The nanobody covers a patch on an AlpA family phage regulatory protein from Variovorax paradoxus, where the end of one helix and the following loop lie near a later helix. This surface mixes hydrophobic side chains, charged side chains and exposed backbone.

Target sequence: MQAARLLQEALTLLCSDSTLPLAQTIRRAPDRLLRLPEVERLTGLRRSAIYEQMRKGIFPRSVKAGQRTTAWPESAVQSWIAERMNERTT

Starting nanobody: QVQLQESGGGLVQAGGSLRLSCAASGTTDNIHWMGWYRQAPGKEREFVAAINIYGPTLYADSVKGRFTISRDNAKNTVYLQMNSLKPEDTAVYYCAVYEVDESTARFLRYWGQGTQVTVSS

Computed backbone of the complex, before any changes:
């Protein structure tokens, strides 16, 4: 799956000082737009939390994918998830 | 507090298989991602695989096609089926789980104690 692979590569890049080998192998460019339900499923955030984090500048901003459709670039959501997974342990 | 109990490690010959398990206890129902990392002697801990509560999976390139991650949400347990093992897979394997704090949008990561996997040539 394209989205899972991109997320996996971004996650590995952010997890340790071994980022150089991953960066050397990444050649991903295609970006698809995710609708809100998929963003909720991937992030574990509900709609209100997603919009609050966007307002704070923490979560990637949405784009319009048509006249009335809000969507998020997959690469941006994947990077956000990878950053959260790489944060220090609690 | 989340507590993690790993099992299934051991010694196996190259080409063999092992299945790791990690059960989480003392947790809420929002363990959003569960996964595995590994650390070989003298190396940094590295990502192996993760699985989302809804099914999406992630794999490091070095294990893709050989390892399969799965989870049982009712038991809060993640599994790593490791096939076609190589000596370079030798490492301590650590379970990791992530809870999402919606108010801060943070992934709260908890580590297991680790289980040794040794692959002999």
């Amino acid at each position: 799956m394209q989205a899972a692979r991109l997320l996996q590569e971004a996650l590995t890049l952010l997890c340790s000082d071994s980022t150089l080998p991953l960066a050397q192998t990444i050649r991903r460019a295609p970006d698809r737009l995710l609708r809100l339900p998929e963003v909720e499923r991937l992030t574990g955030l509900r709609r209100s939390a997603i919009y609050e984090q966007m307002r704070k500048g923490i979560f990637p901003r949405s784009v319009k994918a048509g006249q009335r459709t809000t969507a998020w670039p997959e690469s941006a959501v994947q990077s956000w998830i990878a950053e959260r997974m790489n944060e220090r342990t609690t | 507090q989340v507590q993690l109990q790993e099992s299934g490690g051991g010694l196996v010959q190259a080409g063999g298989s092992l299945r790791l398990s990690c059960a989480a206890s003392g947790t809420t129902d929002n363990i959003h991602w569960m996964g595995w990392y590994r650390q070989a002697p003298g190396k940094e801990r590295e990502f192996v695989a993760a699985i989302n509560i809804y099914g999406p999976t992630l794999y490091a390139d070095s294990v893709k096609g050989r390892f399969t991650i799965s989870r049982d949400n009712a038991k809060n347990t993640v599994y790593l089926q490791m096939n076609s093992l190589k000596p370079e897979d030798t490492a301590v394997y650590y379970c990791a789980v992530y809870e999402v704090d919606e108010s801060t949008a943070r992934f709260l990561r908890y580590w297991g104690q680790g289980t040794q996997v040794t692959v002999s040539s």

Nothing here is measured: every structure and every effect on binding is a computed prediction. Each round mutates the parent, the best design up to that point, and the mutations are dropped unless the variant outperforms it. Residues belong to the binder unless marked as the target's, and numbering is sequential along each chain, with no antibody scheme applied.

## Round 1

His32 in CDR1 hydrogen-bonds to the backbone of target Arg41, Leu42 and Gly44. Asn52 in CDR2 also bonds to the target's Arg41 backbone. Is the p.His32Trp/p.Asn52Ile variant better than the parent, worse, or the same?

Prediction: Much worse. No reliable bound arrangement emerges. Tryptophan is bulkier than histidine and isoleucine has no polar group, so either could disrupt this backbone recognition.

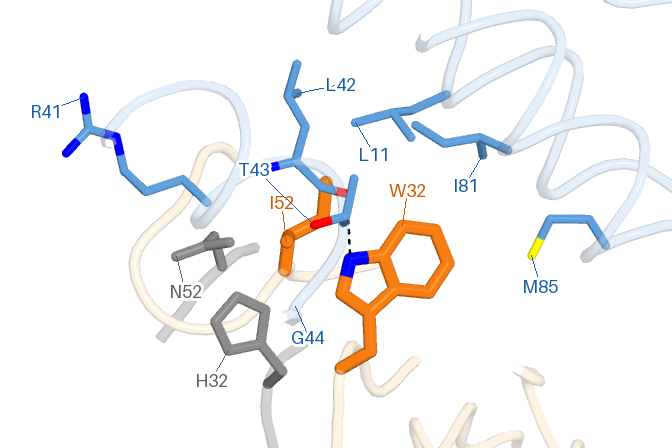
The p.His32Trp/p.Asn52Ile sites near target Arg41, Leu42 and Gly44, with old side chains gray, new ones orange and target residues blue. Throughout, dashed lines are the polar contacts of just the one model drawn; only those that persist from model to model count as bonds in the text.

## Round 2

In CDR3, Thr104 grazes target Gln53, while Phe107 rests against target Thr43, Trp80, Ile81, Arg84 and Met85. Is the binder improved by p.Thr104Tyr/p.Phe107Tyr?

Prediction: It appears so, and this variant becomes the parent. Tyr107 remains against the target and hydrogen-bonds to its Thr43 backbone. Tyr104 meets target Arg46, making a backbone-to-backbone bond. The binder repositions, and Glu102 loses its salt bridge to that arginine. The added bonds may explain the gain, but this round cannot divide the credit.

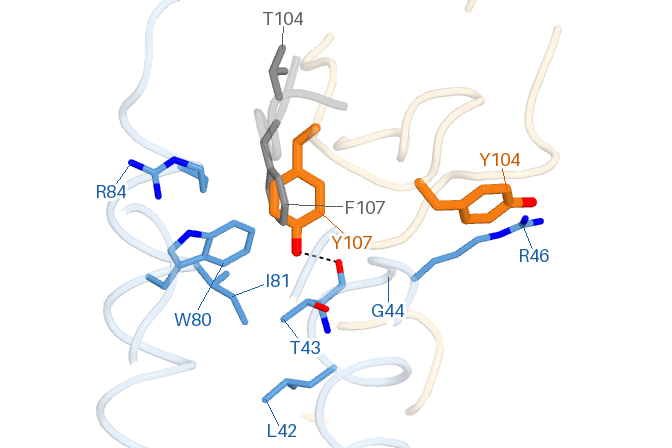
The p.Thr104Tyr/p.Phe107Tyr sites with target Thr43, Arg46, Trp80 and Arg84.

## Round 3

Tyr54 in CDR2 leans on target Arg41, and Arg106 in CDR3 only brushes target Leu45. Is the binder worse than the parent after p.Tyr54Ala/p.Arg106Tyr?

Prediction: Yes, it binds far worse, and its placement becomes uncertain. Alanine cannot cover an arginine as an aromatic ring does, but removing the charge at 106 could matter too.

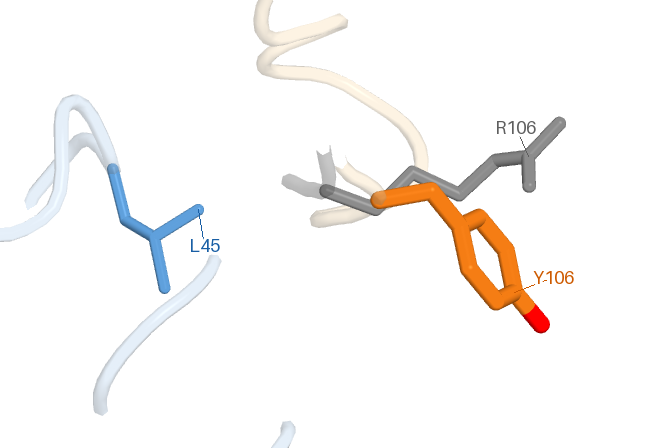
The p.Arg106Tyr site beside target Leu45.

## Round 4

Arg109 in CDR3 hydrogen-bonds to the backbone of target Met85 and Glu87. Which better describes the p.Arg109Met variant: a stronger binder than the parent, or a weaker one?

Prediction: A weaker one. Met109 makes only glancing contact with target Met85, the binder moves, and Tyr98 loses its own bond to that residue. Methionine is long like arginine but lacks the hydrogen-bond donors this backbone seems to need.

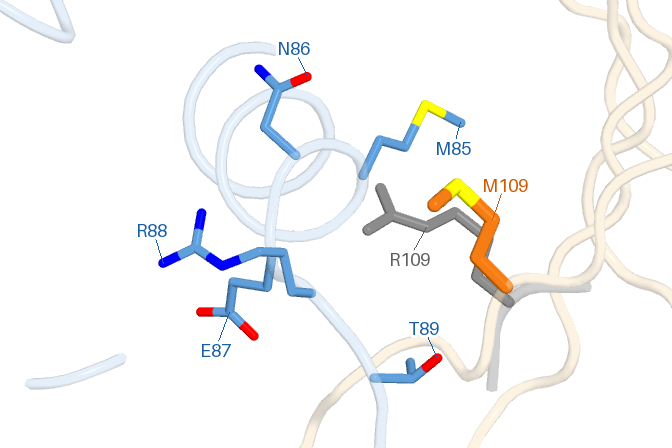
The p.Arg109Met site along target Met85 to Thr89.

## Round 5

Trp33 in CDR1 lies against target Leu42, Ile81 and Met85 and bonds to the Leu42 backbone. Is the p.Trp33Asp variant a poorer binder than the parent?

Prediction: Yes, a far poorer one, with no dependable model of the complex. A short, charged side chain probably leaves this hydrophobic patch uncovered and is costly to bury.

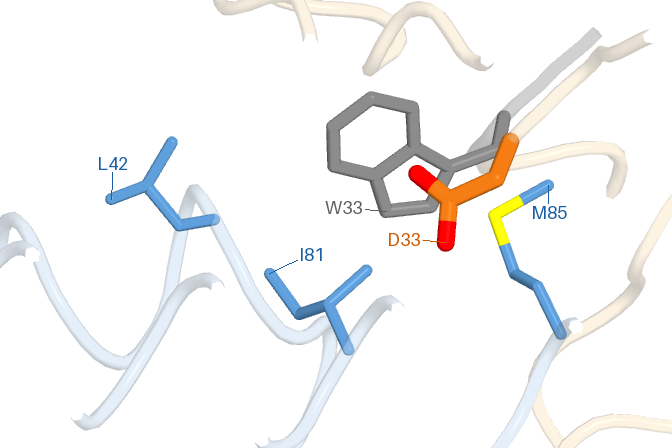
The p.Trp33Asp site with target Leu42, Ile81 and Met85.

## Round 6

Val100 in CDR3 sits against target Gly44. Is the p.Val100Ser variant better than the parent, worse, or the same?

Prediction: Worse. Ser100 hydrogen-bonds to the target's Gly44 backbone, and Glu102 regains its salt bridge, but His32 loses its bond to target Leu42 and its contact with target Thr43. Valine's nonpolar fit may be worth more than a new polar bond.

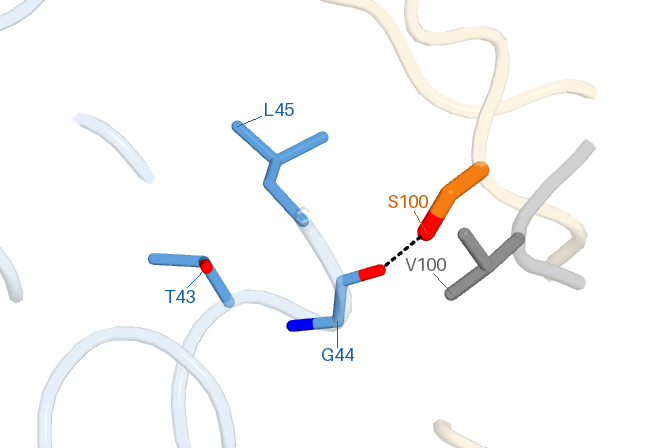
The p.Val100Ser site with target Thr43, Gly44 and Leu45.

## Round 7

His32 bonds to the backbone of target Arg41, Leu42 and Gly44, while Asn52 now bonds to that of Leu42. Is the binder improved by p.His32Phe/p.Asn52Ile?

Prediction: It appears not; binding worsens sharply, and no convincing complex forms. Phenylalanine is closer to histidine in size than tryptophan is, but neither new side chain can hydrogen-bond. Either change could be responsible.

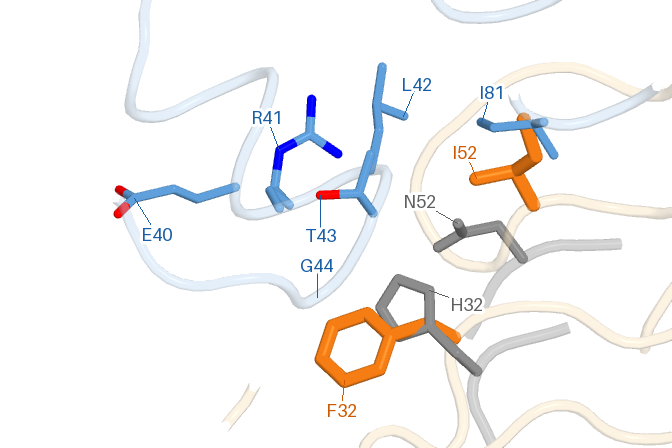
The p.His32Phe/p.Asn52Ile sites near target Arg41, Leu42, Thr43 and Gly44.

## Round 8

Pro56 in CDR2 rests on target Leu42. Is the binder worse than the parent after p.Pro56Ser?

Prediction: No, it binds better, and Ser56 is carried forward. The serine itself hardly reaches target Leu42, but Asn52 recovers its bond to the target's Arg41 backbone. Removing proline's rigid ring may let the loop position that asparagine better.

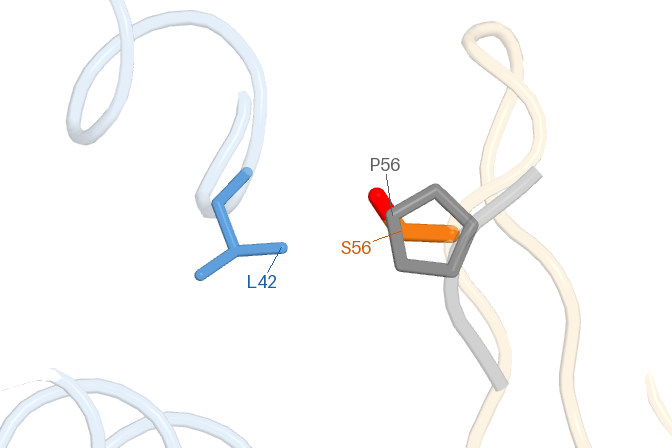
The p.Pro56Ser site beside target Leu42.

## Round 9

Besides its bonds to the backbone of target Arg41, Leu42 and Gly44, His32 nestles against target Thr43 and Gly44. Which better describes the p.His32Leu variant: stronger than the parent, or weaker?

Prediction: Much weaker, with no trustworthy binding position. This time the histidine changes alone. Leucine offers similar bulk without ring nitrogens, suggesting that the site needs polar bonding as well as filling.

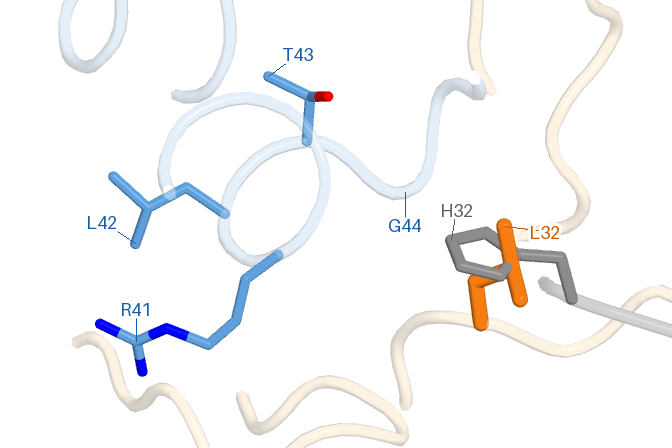
The p.His32Leu site with target Arg41, Leu42, Thr43 and Gly44.

## Round 10

Tyr107 bonds to the target's Thr43 backbone and contacts target Thr43, Trp80, Arg84 and Met85. Is the p.Tyr107Phe variant a poorer binder than the parent?

Prediction: Yes, a poorer binder. Phe107 retains only target Arg84 and Met85, and Tyr98 loses its bond to the latter. Since the mutation removes just a hydroxyl, that group probably anchors the ring and contributes to the gain in round 2.

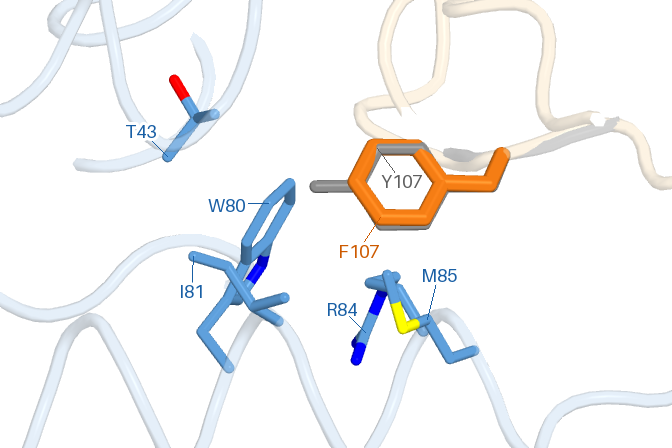
The p.Tyr107Phe site with target Thr43, Trp80, Arg84 and Met85, the old binder overlaid on the new pose.

## Round 11

Asn52 hydrogen-bonds to the backbone of target Arg41 and Leu42. Is the p.Asn52Ser variant better than the parent, worse, or the same?

Prediction: Far worse. Ser52 keeps no consistent hold on the target, and new contacts from Tyr104 and Trp111 do not compensate. Serine is polar but probably too short to replace asparagine's amide.

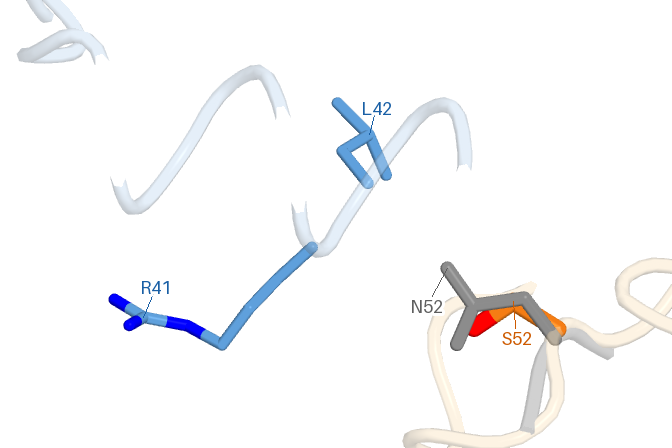
The p.Asn52Ser site with target Arg41 and Leu42.

## Round 12

Trp33 covers target Leu42, Ile81 and Met85 and bonds to the Leu42 backbone. Glu102 in CDR3 forms a salt bridge with target Arg46. Is the binder improved by p.Trp33Met/p.Glu102Trp?

Prediction: It appears not; binding worsens greatly. Met33 reaches only target Met85, Trp102 lies against target Arg46 without a complementary charge, and His32 loses its bond to target Arg41. Reduced hydrophobic cover and the missing salt bridge are both plausible causes.

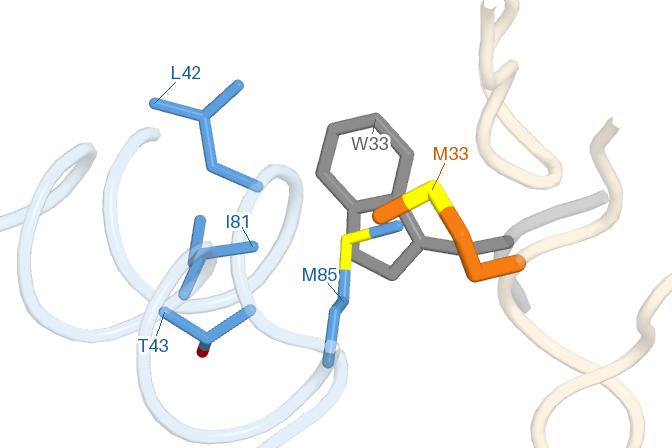
The p.Trp33Met site with target Leu42, Thr43, Ile81 and Met85.

## Round 13

Tyr54 contacts target Arg41, and Val100 contacts target Gly44. Is the binder worse than the parent after p.Tyr54Phe/p.Val100Asp?

Prediction: Yes, it binds much worse, and the model cannot place it with confidence. Phenylalanine preserves the ring, whereas aspartate puts a charge close to the target's backbone. That makes Asp100 the likelier cause, though the effects are not separated.

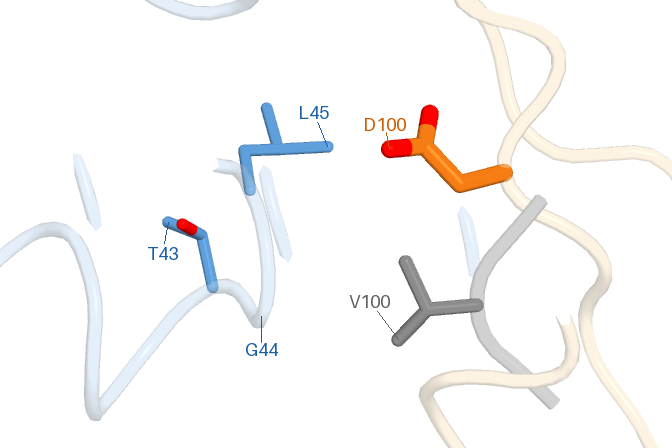
The p.Val100Asp site with target Thr43, Gly44 and Leu45.

## Round 14

Ala105 in CDR3 presses against target Leu45 and Gln53. Which better describes the p.Ala105Gly variant: stronger than the parent, or weaker?

Prediction: Stronger, and it becomes the parent. Gly105 only skims the target, but Glu102 gains contact with target Ala49 and a backbone hydrogen bond involving target Gln53, while His32 settles against target Leu42. Losing the methyl group may give the loop room or flexibility to seat its other residues.

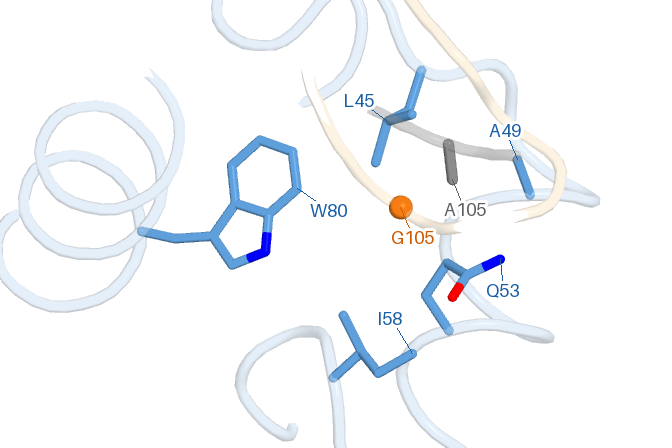
The p.Ala105Gly site with target Leu45, Ala49, Gln53, Ile58 and Trp80.

## Round 15

Val100 still rests against target Gly44. Is the p.Val100Asn variant a poorer binder than the parent?

Prediction: Yes, a much poorer one. Asn100 keeps that contact and adds a bond to the glycine's backbone, so the contacts alone do not explain the loss. With serine and aspartate also faring badly, the position seems to prefer a compact nonpolar side chain.

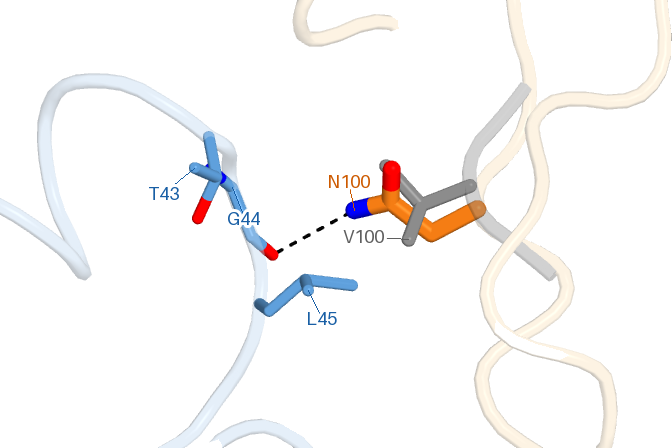
The p.Val100Asn site with target Thr43, Gly44 and Leu45.

## Round 16

His32 bonds to the backbone of target Arg41, Leu42 and Gly44. Glu102 touches target Leu45, Arg46 and Ala49, with hydrogen bonds to Arg46 and Gln53. Is the p.His32Asn/p.Glu102Trp variant better than the parent, worse, or the same?

Prediction: Far worse, with no credible docking. Asparagine can hydrogen-bond but may not reproduce histidine's geometry, and tryptophan may crowd the space glutamate occupies. Neither can be blamed alone.

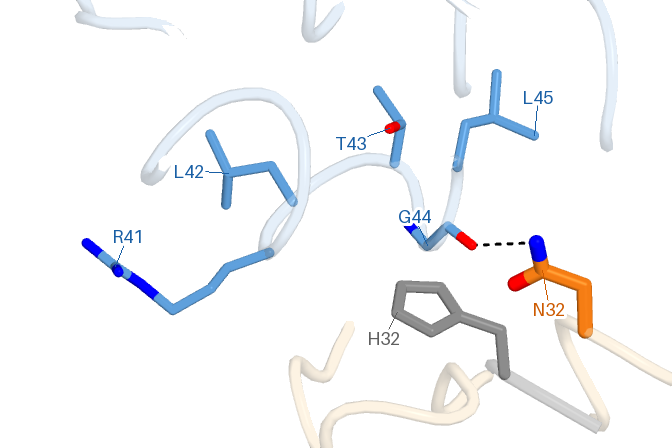
The p.His32Asn site along target Arg41 to Leu45.

## Round 17

In the current parent, Tyr107 lies against target Trp80, Ile81, Arg84 and Met85 and bonds to the target's Thr43 backbone. Is the binder improved by p.Tyr107Phe in this setting?

Prediction: It appears not; binding worsens. Phe107 keeps the ring contacts this time but lacks the hydrogen bond, and His32 slips off the target's Leu42 side chain. This strengthens the case that the hydroxyl itself matters.

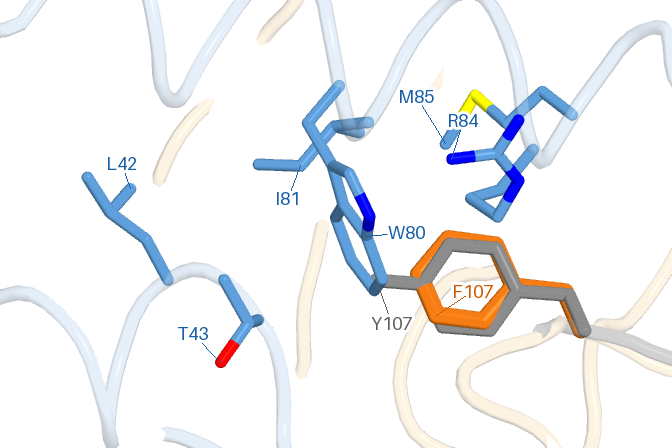
The p.Tyr107Phe site with target Thr43, Trp80, Ile81, Arg84 and Met85.

## Round 18

Tyr98 in CDR3 rests on target Met85 and hydrogen-bonds to its backbone. Is the binder worse than the parent after p.Tyr98Asp?

Prediction: Yes, it binds worse. Asp98 scarcely reaches the methionine. Framework Tyr37 picks up a bond to its backbone, but His32, Leu58 and Tyr107 all lose some contact with the target. Aspartate probably lacks both the reach and the nonpolar surface needed here.

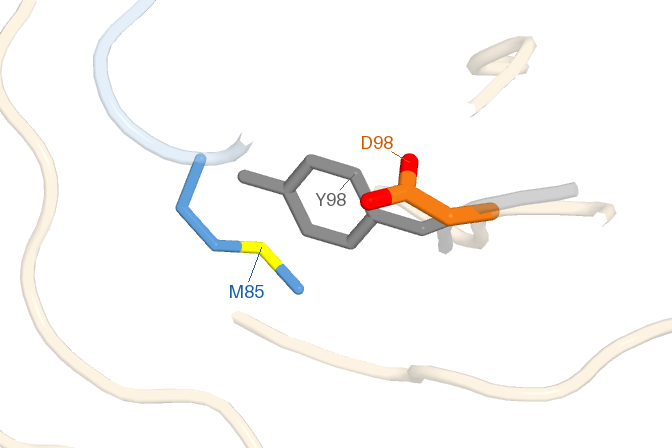
The p.Tyr98Asp site beside target Met85.

## Round 19

Tyr107 links the target's Thr43 backbone to its Trp80, Ile81, Arg84 and Met85. Which better describes the p.Tyr107Trp variant: stronger than the parent, or weaker?

Prediction: Weaker. Trp107 retains the hydrogen bond and ring contacts, but the binder shifts. Tyr37 engages target Met85, while Leu58 loses contact with it and Tyr98 loses its bond. The larger ring may displace its neighbors, so size seems to count alongside hydrogen bonding.

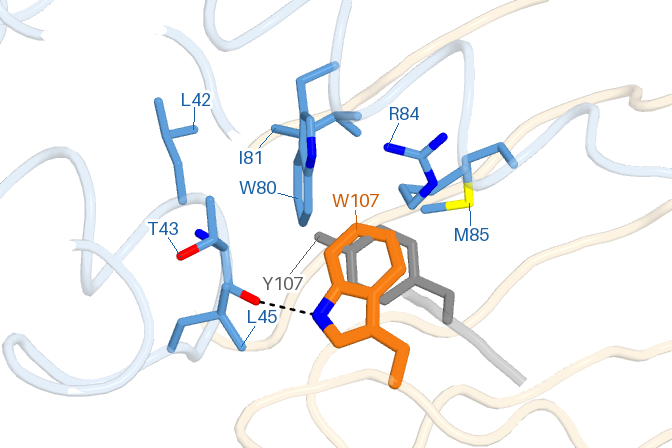
The p.Tyr107Trp site with target Thr43, Trp80, Ile81, Arg84 and Met85.

## The resulting design

The best design is the parent from round 14, carrying p.Pro56Ser/p.Thr104Tyr/p.Ala105Gly/p.Phe107Tyr. It is predicted to bind far better than the starting nanobody, through a confidently modelled interface.

Final sequence: QVQLQESGGGLVQAGGSLRLSCAASGTTDNIHWMGWYRQAPGKEREFVAAINIYGSTLYADSVKGRFTISRDNAKNTVYLQMNSLKPEDTAVYYCAVYEVDESYGRYLRYWGQGTQVTVSS

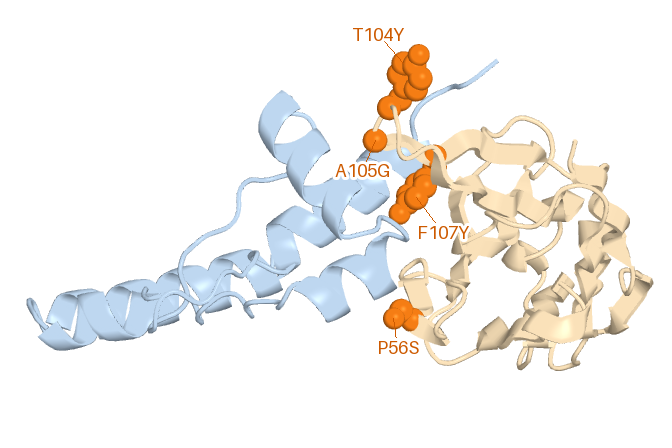
The whole final complex, with the target pale blue, the binder pale orange and side chains that differ from the start as orange spheres.

## What does this target want from a binder?

The predictions favor precise hydrogen bonding to the target's backbone from Arg41 to Gly44, supplied by His32, Asn52 and Tyr107. At 107, tyrosine offers a donor on a ring of suitable size, outperforming both phenylalanine and tryptophan. The target's hydrophobic patch around Ile81 and Met85 favors broad aromatic cover from Trp33, Tyr98 and Tyr107, with Tyr98 and Arg109 also bonding to the Met85 backbone.

Compact, nonpolar Val100 is preferred against target Gly44. Small Ser56 and Gly105 appear to help by letting other residues engage. Tyr54, Glu102 and Tyr104 remain in the design, but none is tested alone.

The predictions argue against nonpolar replacements at 32, 52 or 109, a shorter side chain at 52, aspartate at 33 or 98, and polar side chains at 100, even those that add a hydrogen bond.